# Redesigning a minibinder against a Nocardia hydroxylase-domain protein

The target is an aspartyl/asparaginyl/proline hydroxylase domain-containing protein from Nocardia.

Target sequence: MNHLPTKAIGTSETRAEEFYRGPSDAVFDVNLLRQACDQVMERVGLLVTDRAGDSMTCVSLTHRPGAVDPLADGLESQFAPDGTLRYLESEFCCFNDDFADTYFATVWRSVRALYPVGRMRLMIVGPQQIYRMHADATKRAHLAIHTDPDAFLVGPDGHGHHVPADGRLRVFDTRLRHTAFNAGTTQRVHLTISMASTERRHHTALLRRTDEADR

Starting binder: MVYYIEELAKKFEEKPEEVKKLFEKVSKEFPDVLEKLLGKYKKVVLAFLVVYLEDEEEIEEEEE

In silico complex, binder last:
Amino acid sequence: MNHLPTKAIGTSETRAEEFYRGPSDAVFDVNLLRQACDQVMERVGLLVTDRAGDSMTCVSLTHRPGAVDPLADGLESQFAPDGTLRYLESEFCCFNDDFADTYFATVWRSVRALYPVGRMRLMIVGPQQIYRMHADATKRAHLAIHTDPDAFLVGPDGHGHHVPADGRLRVFDTRLRHTAFNAGTTQRVHLTISMASTERRHHTALLRRTDEADR
Amino acid sequence: MVYYIEELAKKFEEKPEEVKKLFEKVSKEFPDVLEKLLGKYKKVVLAFLVVYLEDEEEIEEEEE
């Protein structure tokens, strides 16, 4: 679905539509998302208890065939220093069997019916945390599960975009340089879904300020 | 890479003139974000300025 900008003043209108165009028509049940999130976090705690005390702020729900550690697959930076990709989003074609009975499996199947999906992850931004500015290989869809009114994504349109926990899928062109922060007091938990069809093969985007930082 | 806002904000706590100049520059580019946060969270504003400056320095280095 294509939304016209509310009212553009010359220079910023194009960037607002390029980075974020509002929620999509795909709607999911936020209560079921929260239940699935609780299930995953509980199971991750049980699974991680047998490991050397690792604590994760990002939980992978999809993985590559044969992944040694499905929970950690795809957490390494996708860009190599020369700007090439270490892996393709299309390789992440397996939903983690440990979570196959959760609502996230339903979300995965539903979104895959709309476009090719790669990495699907729970991403946590705790209170008072901020990302380095960066650019990703793909656009990413977001579903907010838990949030804070002072949690925002910021891209080249210069606006702060809060994603409410309303079950509506929202797509951001995260191939453009952007950041996110949580200036609030409660955790922000998003289900993030890479849109494999938008994947750049090499980090050659222009970029006023987004050339090749792959941190 | 995720930072803690308080740790980044410490980089500017004793640099009021540098902060003022950078804030004026960044406010033109990000007016919605900084305006919303100005009256609430001084440390968040400072941290955002740090990540902005790191990004700007990276671009300048590559142009040379």

Nothing here is measured in a lab: the structures and the effect of each change are all computed predictions.

## Ile5Val and Phe48Asn

The binder's Ile5 lies against target residues Gln128, Gln129 and Ile130, with a backbone hydrogen bond to Gln128. Phe48, in the binder's fourth helix, rests on the target's Met133, Val154, Thr179 and Phe181.

Predicted affinity for the target falls sharply, and the starting design remains the incumbent. The variant cannot be placed on the target with any confidence. A small polar asparagine is probably a poor substitute for a ring on this greasy surface, though shortening Ile5 may also contribute.

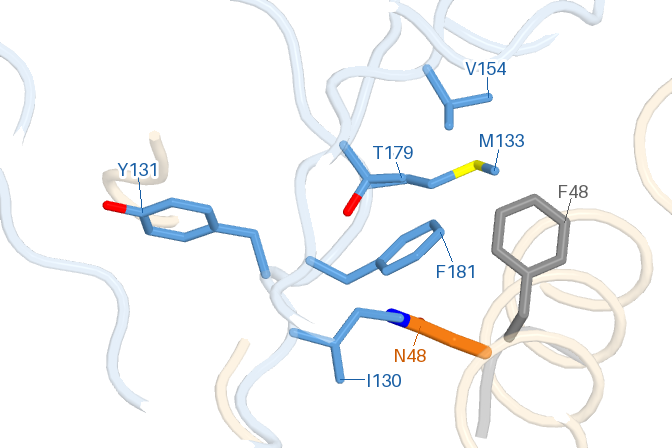
Phe48Asn near the target's Met133, Val154, Thr179 and Phe181, with the variant laid onto the earlier pose, the old side chain gray, the new one orange and target residues blue. Here and below, any dashes link polar atoms that lie close in one sampled model; the discussion ignores those that don't recur across predictions.

## Val2Ile, Tyr4Arg and Phe12Leu

In the binder's opening strand, Val2 touches the target's Gln129 and Tyr131, and Tyr4 touches Gln129. Phe12, in the first helix, has no lasting contact.

Predicted binding improves, and this variant becomes the incumbent. The binder settles differently: Ile2 also reaches the target's Val125, Arg4 hydrogen-bonds to the backbone of target Pro127, and Leu12 stays clear. The binder's Asp32 gains a hydrogen bond to target His159. A better-fitting strand is a plausible explanation, but no single substitution can take the credit.

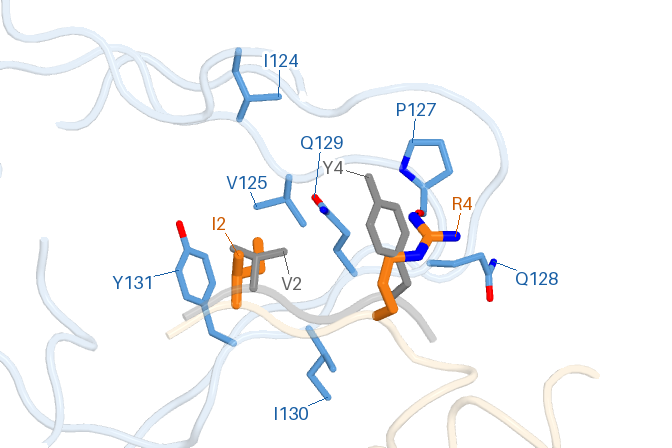
Val2Ile and Tyr4Arg beside the target's Val125, Pro127, Gln129 and Tyr131.

## Ala47Leu and Glu58Leu

Both positions are in the binder's fourth helix. Ala47 grazes the target's Ile130, while Glu58 has no stable partner in this incumbent.

With these substitutions, the target is expected to find the binder a much looser partner, so both are dropped. Leu47 still only grazes Ile130, and Leu58 brushes the target's Arg209. These contacts do not explain the loss.

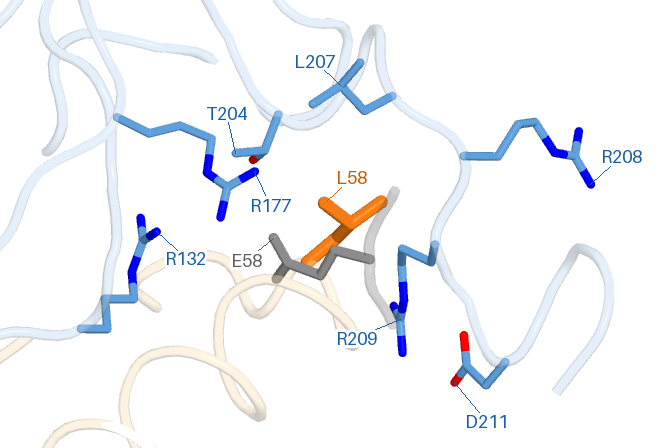
Glu58Leu near the target's Arg132, Arg177 and Arg209.

## Phe30Asn, Phe48Leu and Glu62Asp

The binder's Phe30, in a loop, sits against target Val154 and Gly158. Phe48 covers the target's Met133, Val154 and Thr179, and Glu62, late in the fourth helix, is unengaged.

This form is predicted to grip the target far less tightly, and the incumbent stays. In the altered pose, Asn30 keeps only Gly158, Leu48 trades its partners for the target's Ile130, and Asp62 remains free. Both lost rings had covered Val154, which suggests that this hydrophobic patch needs large side chains.

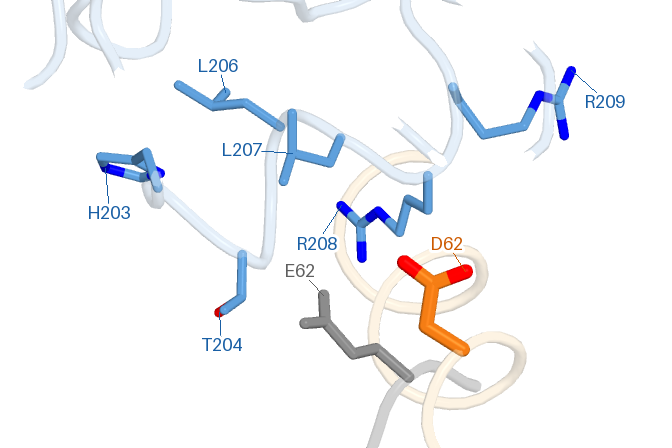
Glu62Asp near the target's Thr204, Leu206 and Leu207.

## Leu8Glu, Val44Asn and Glu62Ile

Leu8, in the binder's first helix, skims target Ile130. Val44, in the fourth, meets the target's Phe181 and Ala183. Glu62 has no regular contact.

In the prediction, the binder bearing these substitutions engages the target about as tightly as the incumbent, which is kept. Glu8 still skims Ile130, Asn44 only brushes target Gln128 and Ala183, and Ile62 finds target Ala205 and Leu206. The binder's Tyr41 also loses hold of target Asp150. New hydrophobic contact at position 62 may offset the losses, or the lost contacts may matter little.

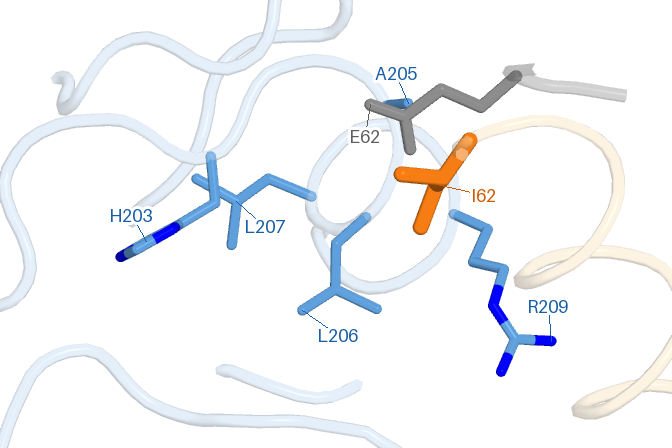
Glu62Ile beside the target's Ala205 and Leu206.

## Tyr3Ile, Glu29Lys and Leu37Met

The binder's Tyr3 makes a backbone hydrogen bond with target Ile130 and leans on Arg132. Glu29, in the second helix, lightly touches target Gly158, and Leu37, in the third, contacts target Phe181.

The modelled interaction is essentially undisturbed, and nothing is carried forward. Ile3 loses Arg132 but keeps the backbone bond, Lys29 stays marginal, and Met37 switches to the target's Phe152. Backbone pairing does not require a particular side chain, which may explain the tolerance at position 3.

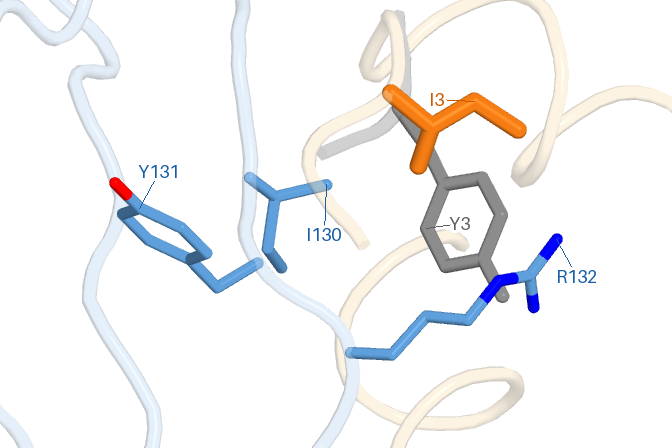
Tyr3Ile alongside the target's Ile130, Tyr131 and Arg132.

## Phe30Tyr, Tyr41Asp and Val51Gly

Phe30 touches the target's Val154 and Gly158. The binder's Tyr41, in a loop, hydrogen-bonds to target Asp150 and lies against it and Ala183. Val51, in the fourth helix, nestles among target Ile130, Arg132 and Met133.

Computed affinity drops steeply, leaving the incumbent in place. The binder repositions, and Tyr30 adds target Met133 to the old ring's contacts. Asp41 disengages, while Gly51 has only a backbone hydrogen bond to Met133. An acid near Asp150 invites repulsion, and glycine removes packing and tends to destabilize helices, so either could be responsible.

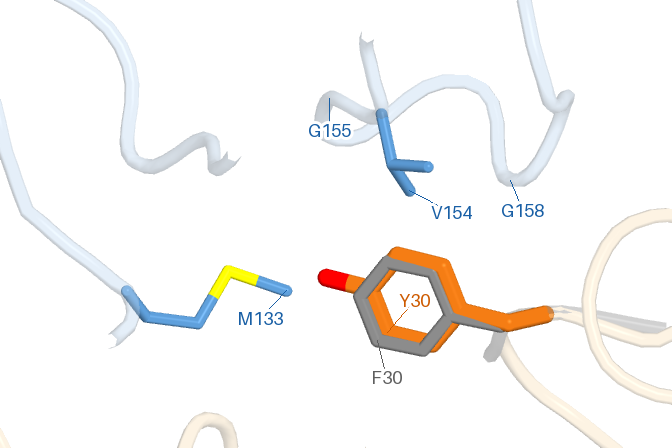
Phe30Tyr against the target's Met133, Val154 and Gly158.

## Val33Glu, Glu58Gln and Glu62Lys

Val33, in the binder's third helix, contacts target Val154, Gly160 and Phe181, and makes a backbone hydrogen bond with Gly158. Neither Glu58 nor Glu62 has a consistent partner.

Binding is predicted to worsen, and the variant is set aside. In a changed pose, Glu33 hydrogen-bonds to the backbone of target His159 and Gly160 but leaves Phe181, and the binder's Asp32 loses His159. Gln58 hydrogen-bonds to target Arg132, and Lys62 brushes target Pro81, His203 and Leu206. The added hydrogen bonds may not repay the cost of placing a charge against a hydrophobic patch.

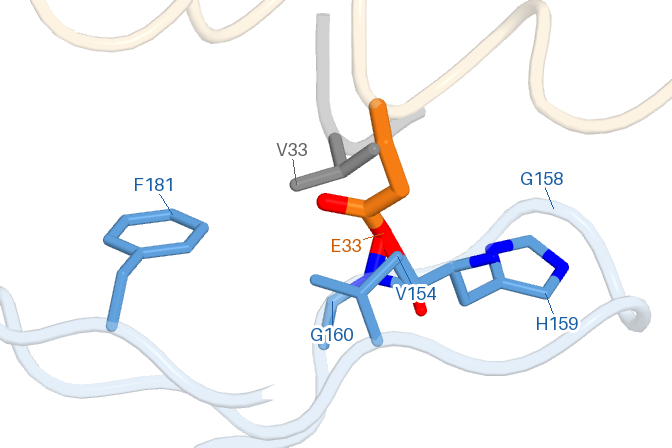
Val33Glu among the target's Val154, Gly158, His159, Gly160 and Phe181.

## Phe30Tyr and Glu62Ile

These two substitutions now appear without their earlier companions. The binder's Phe30 rests on target Val154 and Gly158, and Glu62 is unattached.

The target is predicted to find this variant a tighter partner, and it becomes the incumbent. With some repositioning, Tyr30 preserves both ring contacts and Ile62 settles against the target's Thr204 and Leu207. That added hydrophobic contact may help, although the two effects cannot be separated. The result also points to Tyr41Asp or Val51Gly, more than Tyr30, as the source of the earlier loss.

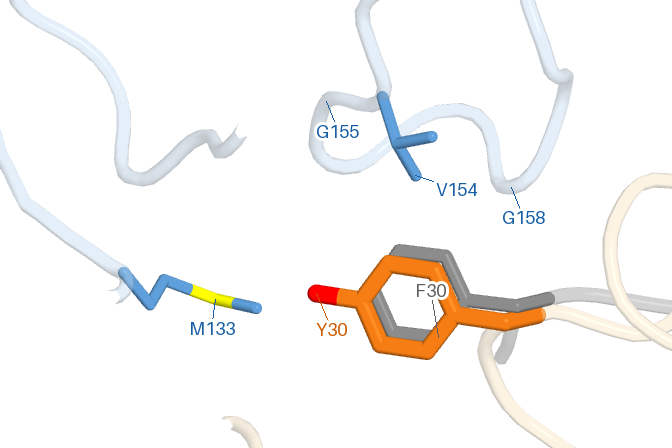
Phe30Tyr beside the target's Val154 and Gly158.

## Leu8Phe and Asp32Gln

The binder's Leu8 just reaches target Ile130. Asp32, in the third helix, lies against target His159 and hydrogen-bonds to it.

This form's predicted grip is much weaker, so neither substitution is kept. The binder moves, Phe8 makes no persistent contact, and Gln32 touches His159 without the hydrogen bond. The binder's Val33 also loses target Gly160. Aspartate may suit the histidine better, or the bulkier Phe8 may disturb the binder's own fold.

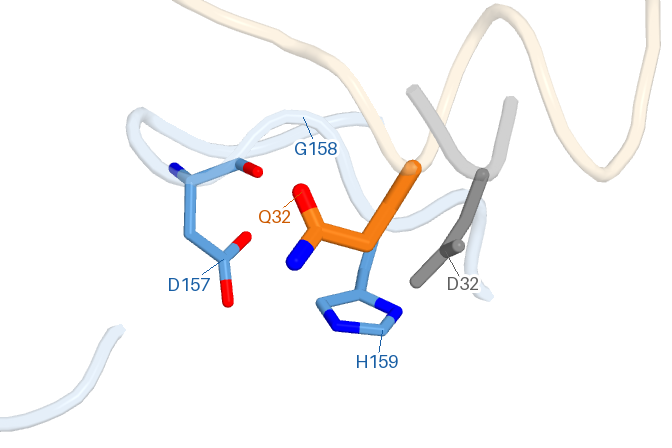
Asp32Gln next to the target's Asp157, Gly158 and His159.

## Ile2Phe and Lys40Leu

The binder's Ile2 fits against target Val125, Gln129 and Tyr131. Lys40, in a loop, forms a salt bridge with target Asp150.

The binder bearing this pair is modelled to engage far less tightly than the incumbent, which stands. Phe2 keeps the old contacts and adds target Ile130, while Leu40 touches Asp150 but cannot pair with its charge. The binder's Val33, Tyr41 and Phe48 each lose a contact. The missing salt bridge is a likely cost, though the larger ring could also be nudging the interface out of place.

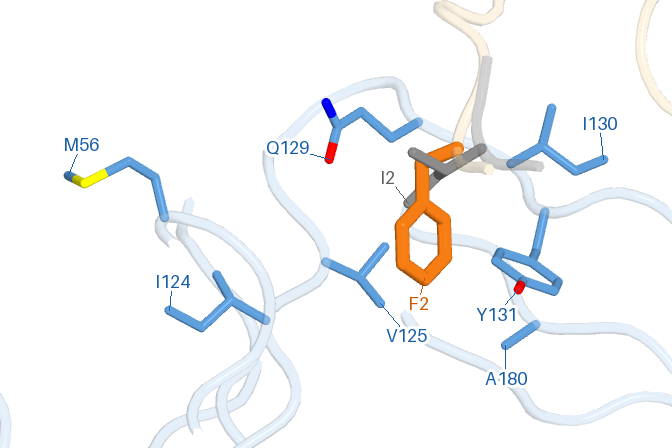
Ile2Phe against the target's Val125, Gln129, Ile130 and Tyr131.

## Val44Ile and Glu58Pro

The binder's Val44 contacts target Phe181 and Ala183. In the current incumbent, Glu58 forms a salt bridge with target Arg132.

These substitutions undermine the predicted interaction and are discarded. The binder sits differently, with Ile44 keeping the same partners and Pro58 holding none. Besides removing the charge, proline interrupts helical hydrogen bonding, which makes it the likelier culprit.

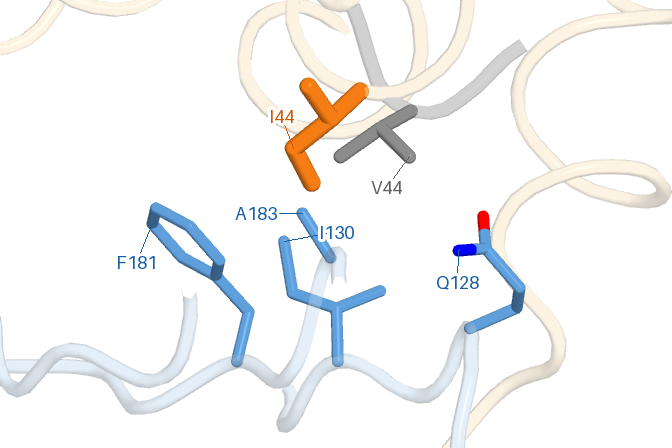
Val44Ile beside the target's Phe181 and Ala183.

## Glu58Lys and Glu61Arg

Two acids in the binder's fourth helix become bases. Glu58 pairs with target Arg132, while Glu61 has no settled contact.

Predicted affinity is roughly maintained, and the incumbent is retained. Lys58 now sits near the like charge of Arg132, and Arg61 remains unengaged. The salt bridge therefore looks dispensable, perhaps because water weakens charge interactions there. If so, proline's effect on the helix better explains the previous variant than the lost charge does.

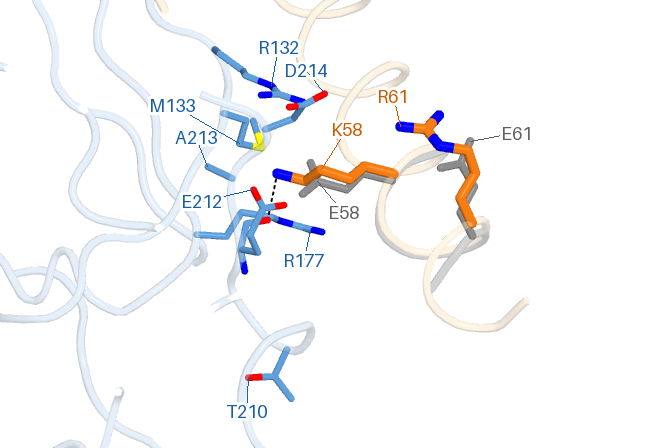
Glu58Lys and Glu61Arg near the target's Arg132, Glu212 and Asp214.

## Tyr30Gln, Glu58Lys and Glu61Asp

The binder's Tyr30 covers target Val154 and Gly158, Glu58 pairs with target Arg132, and Glu61 is free.

Modelled binding worsens greatly, and the incumbent holds. In the new pose none of the three replacements keeps a contact, and the binder's Phe48 loses target Met133 and Thr179. Since Lys58 was tolerated before, losing the ring at position 30 is the leading explanation, with Asp61 a possible contributor.

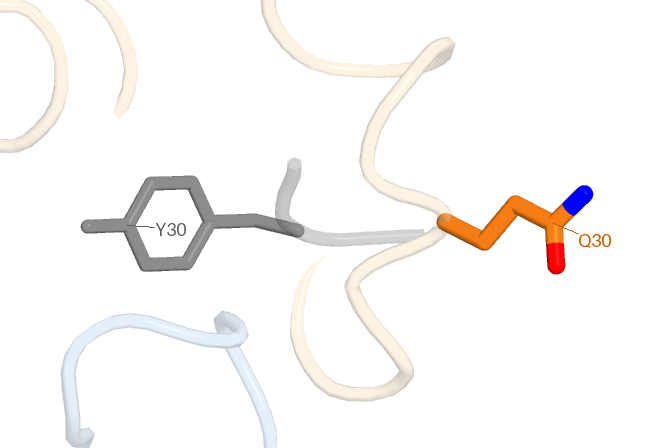
Tyr30Gln, with the old binder laid onto the new pose and no target residue close enough to be drawn.

## Arg4Ala, Tyr30Trp and Glu61Ala

The binder's Arg4 now only grazes target Gln128. Tyr30 lies on target Val154 and Gly158, and Glu61 has no fixed partner.

The target is expected to find this variant a looser partner, so it is not adopted. Ala4 still grazes Gln128, and Ala61 stays clear. Trp30 spreads over the target's Met133, Val154, Gly155, Pro156 and Arg177, but the binder shifts: its Val33 loses target Gly160 and Phe181, and its Lys36 loses target Phe152. The larger ring may gain its contacts at the third helix's expense.

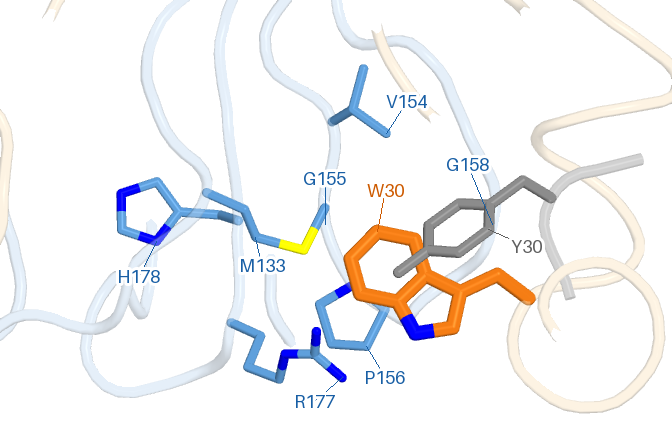
Tyr30Trp among the target's Met133, Val154, Gly155, Pro156 and Arg177.

## What the predictions favor

The best design overall carries Val2Ile, Tyr4Arg, Phe12Leu, Phe30Tyr and Glu62Ile. It is predicted to bind far better than the start, with a confidently modelled interface.

Final binder: MIYRIEELAKKLEEKPEEVKKLFEKVSKEYPDVLEKLLGKYKKVVLAFLVVYLEDEEEIEEIEE

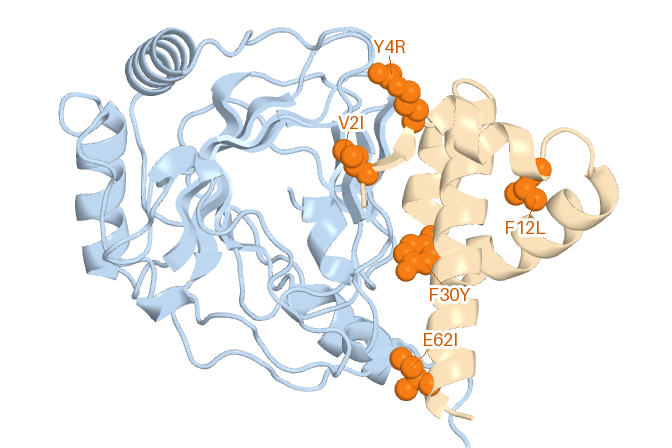
The whole final complex, with the target pale blue, the binder pale orange and the side chains that differ from the start as orange spheres.

Because substitutions always come in groups, each positional preference is an inference. The predictions favor a binder whose residues 1, 3 and 5 pair through their backbones with the target's Arg132, Ile130 and Gln128. Isoleucine suits binder positions 2 and 5, while position 3 accepts tyrosine or isoleucine.

The target's hydrophobic surface around Ile130, Met133, Val154 and Phe181 appears to want phenylalanine at binder position 48, tyrosine or phenylalanine at 30, and compact valines at 33 and 51. Around it, the favored design offers Asp32 to the target's His159, Lys40 and Tyr41 to its Asp150, and Ile62 to its Thr204 and Leu207. Charge at binder position 58 seems flexible.

The predictions argue against small polar residues or tryptophan at binder position 30, shrinking Phe48, acids at 33 or 41, removing the charge at 40, and glycine or proline within the fourth helix. Extra contacts at one position seem worth little when their neighbors lose their hold.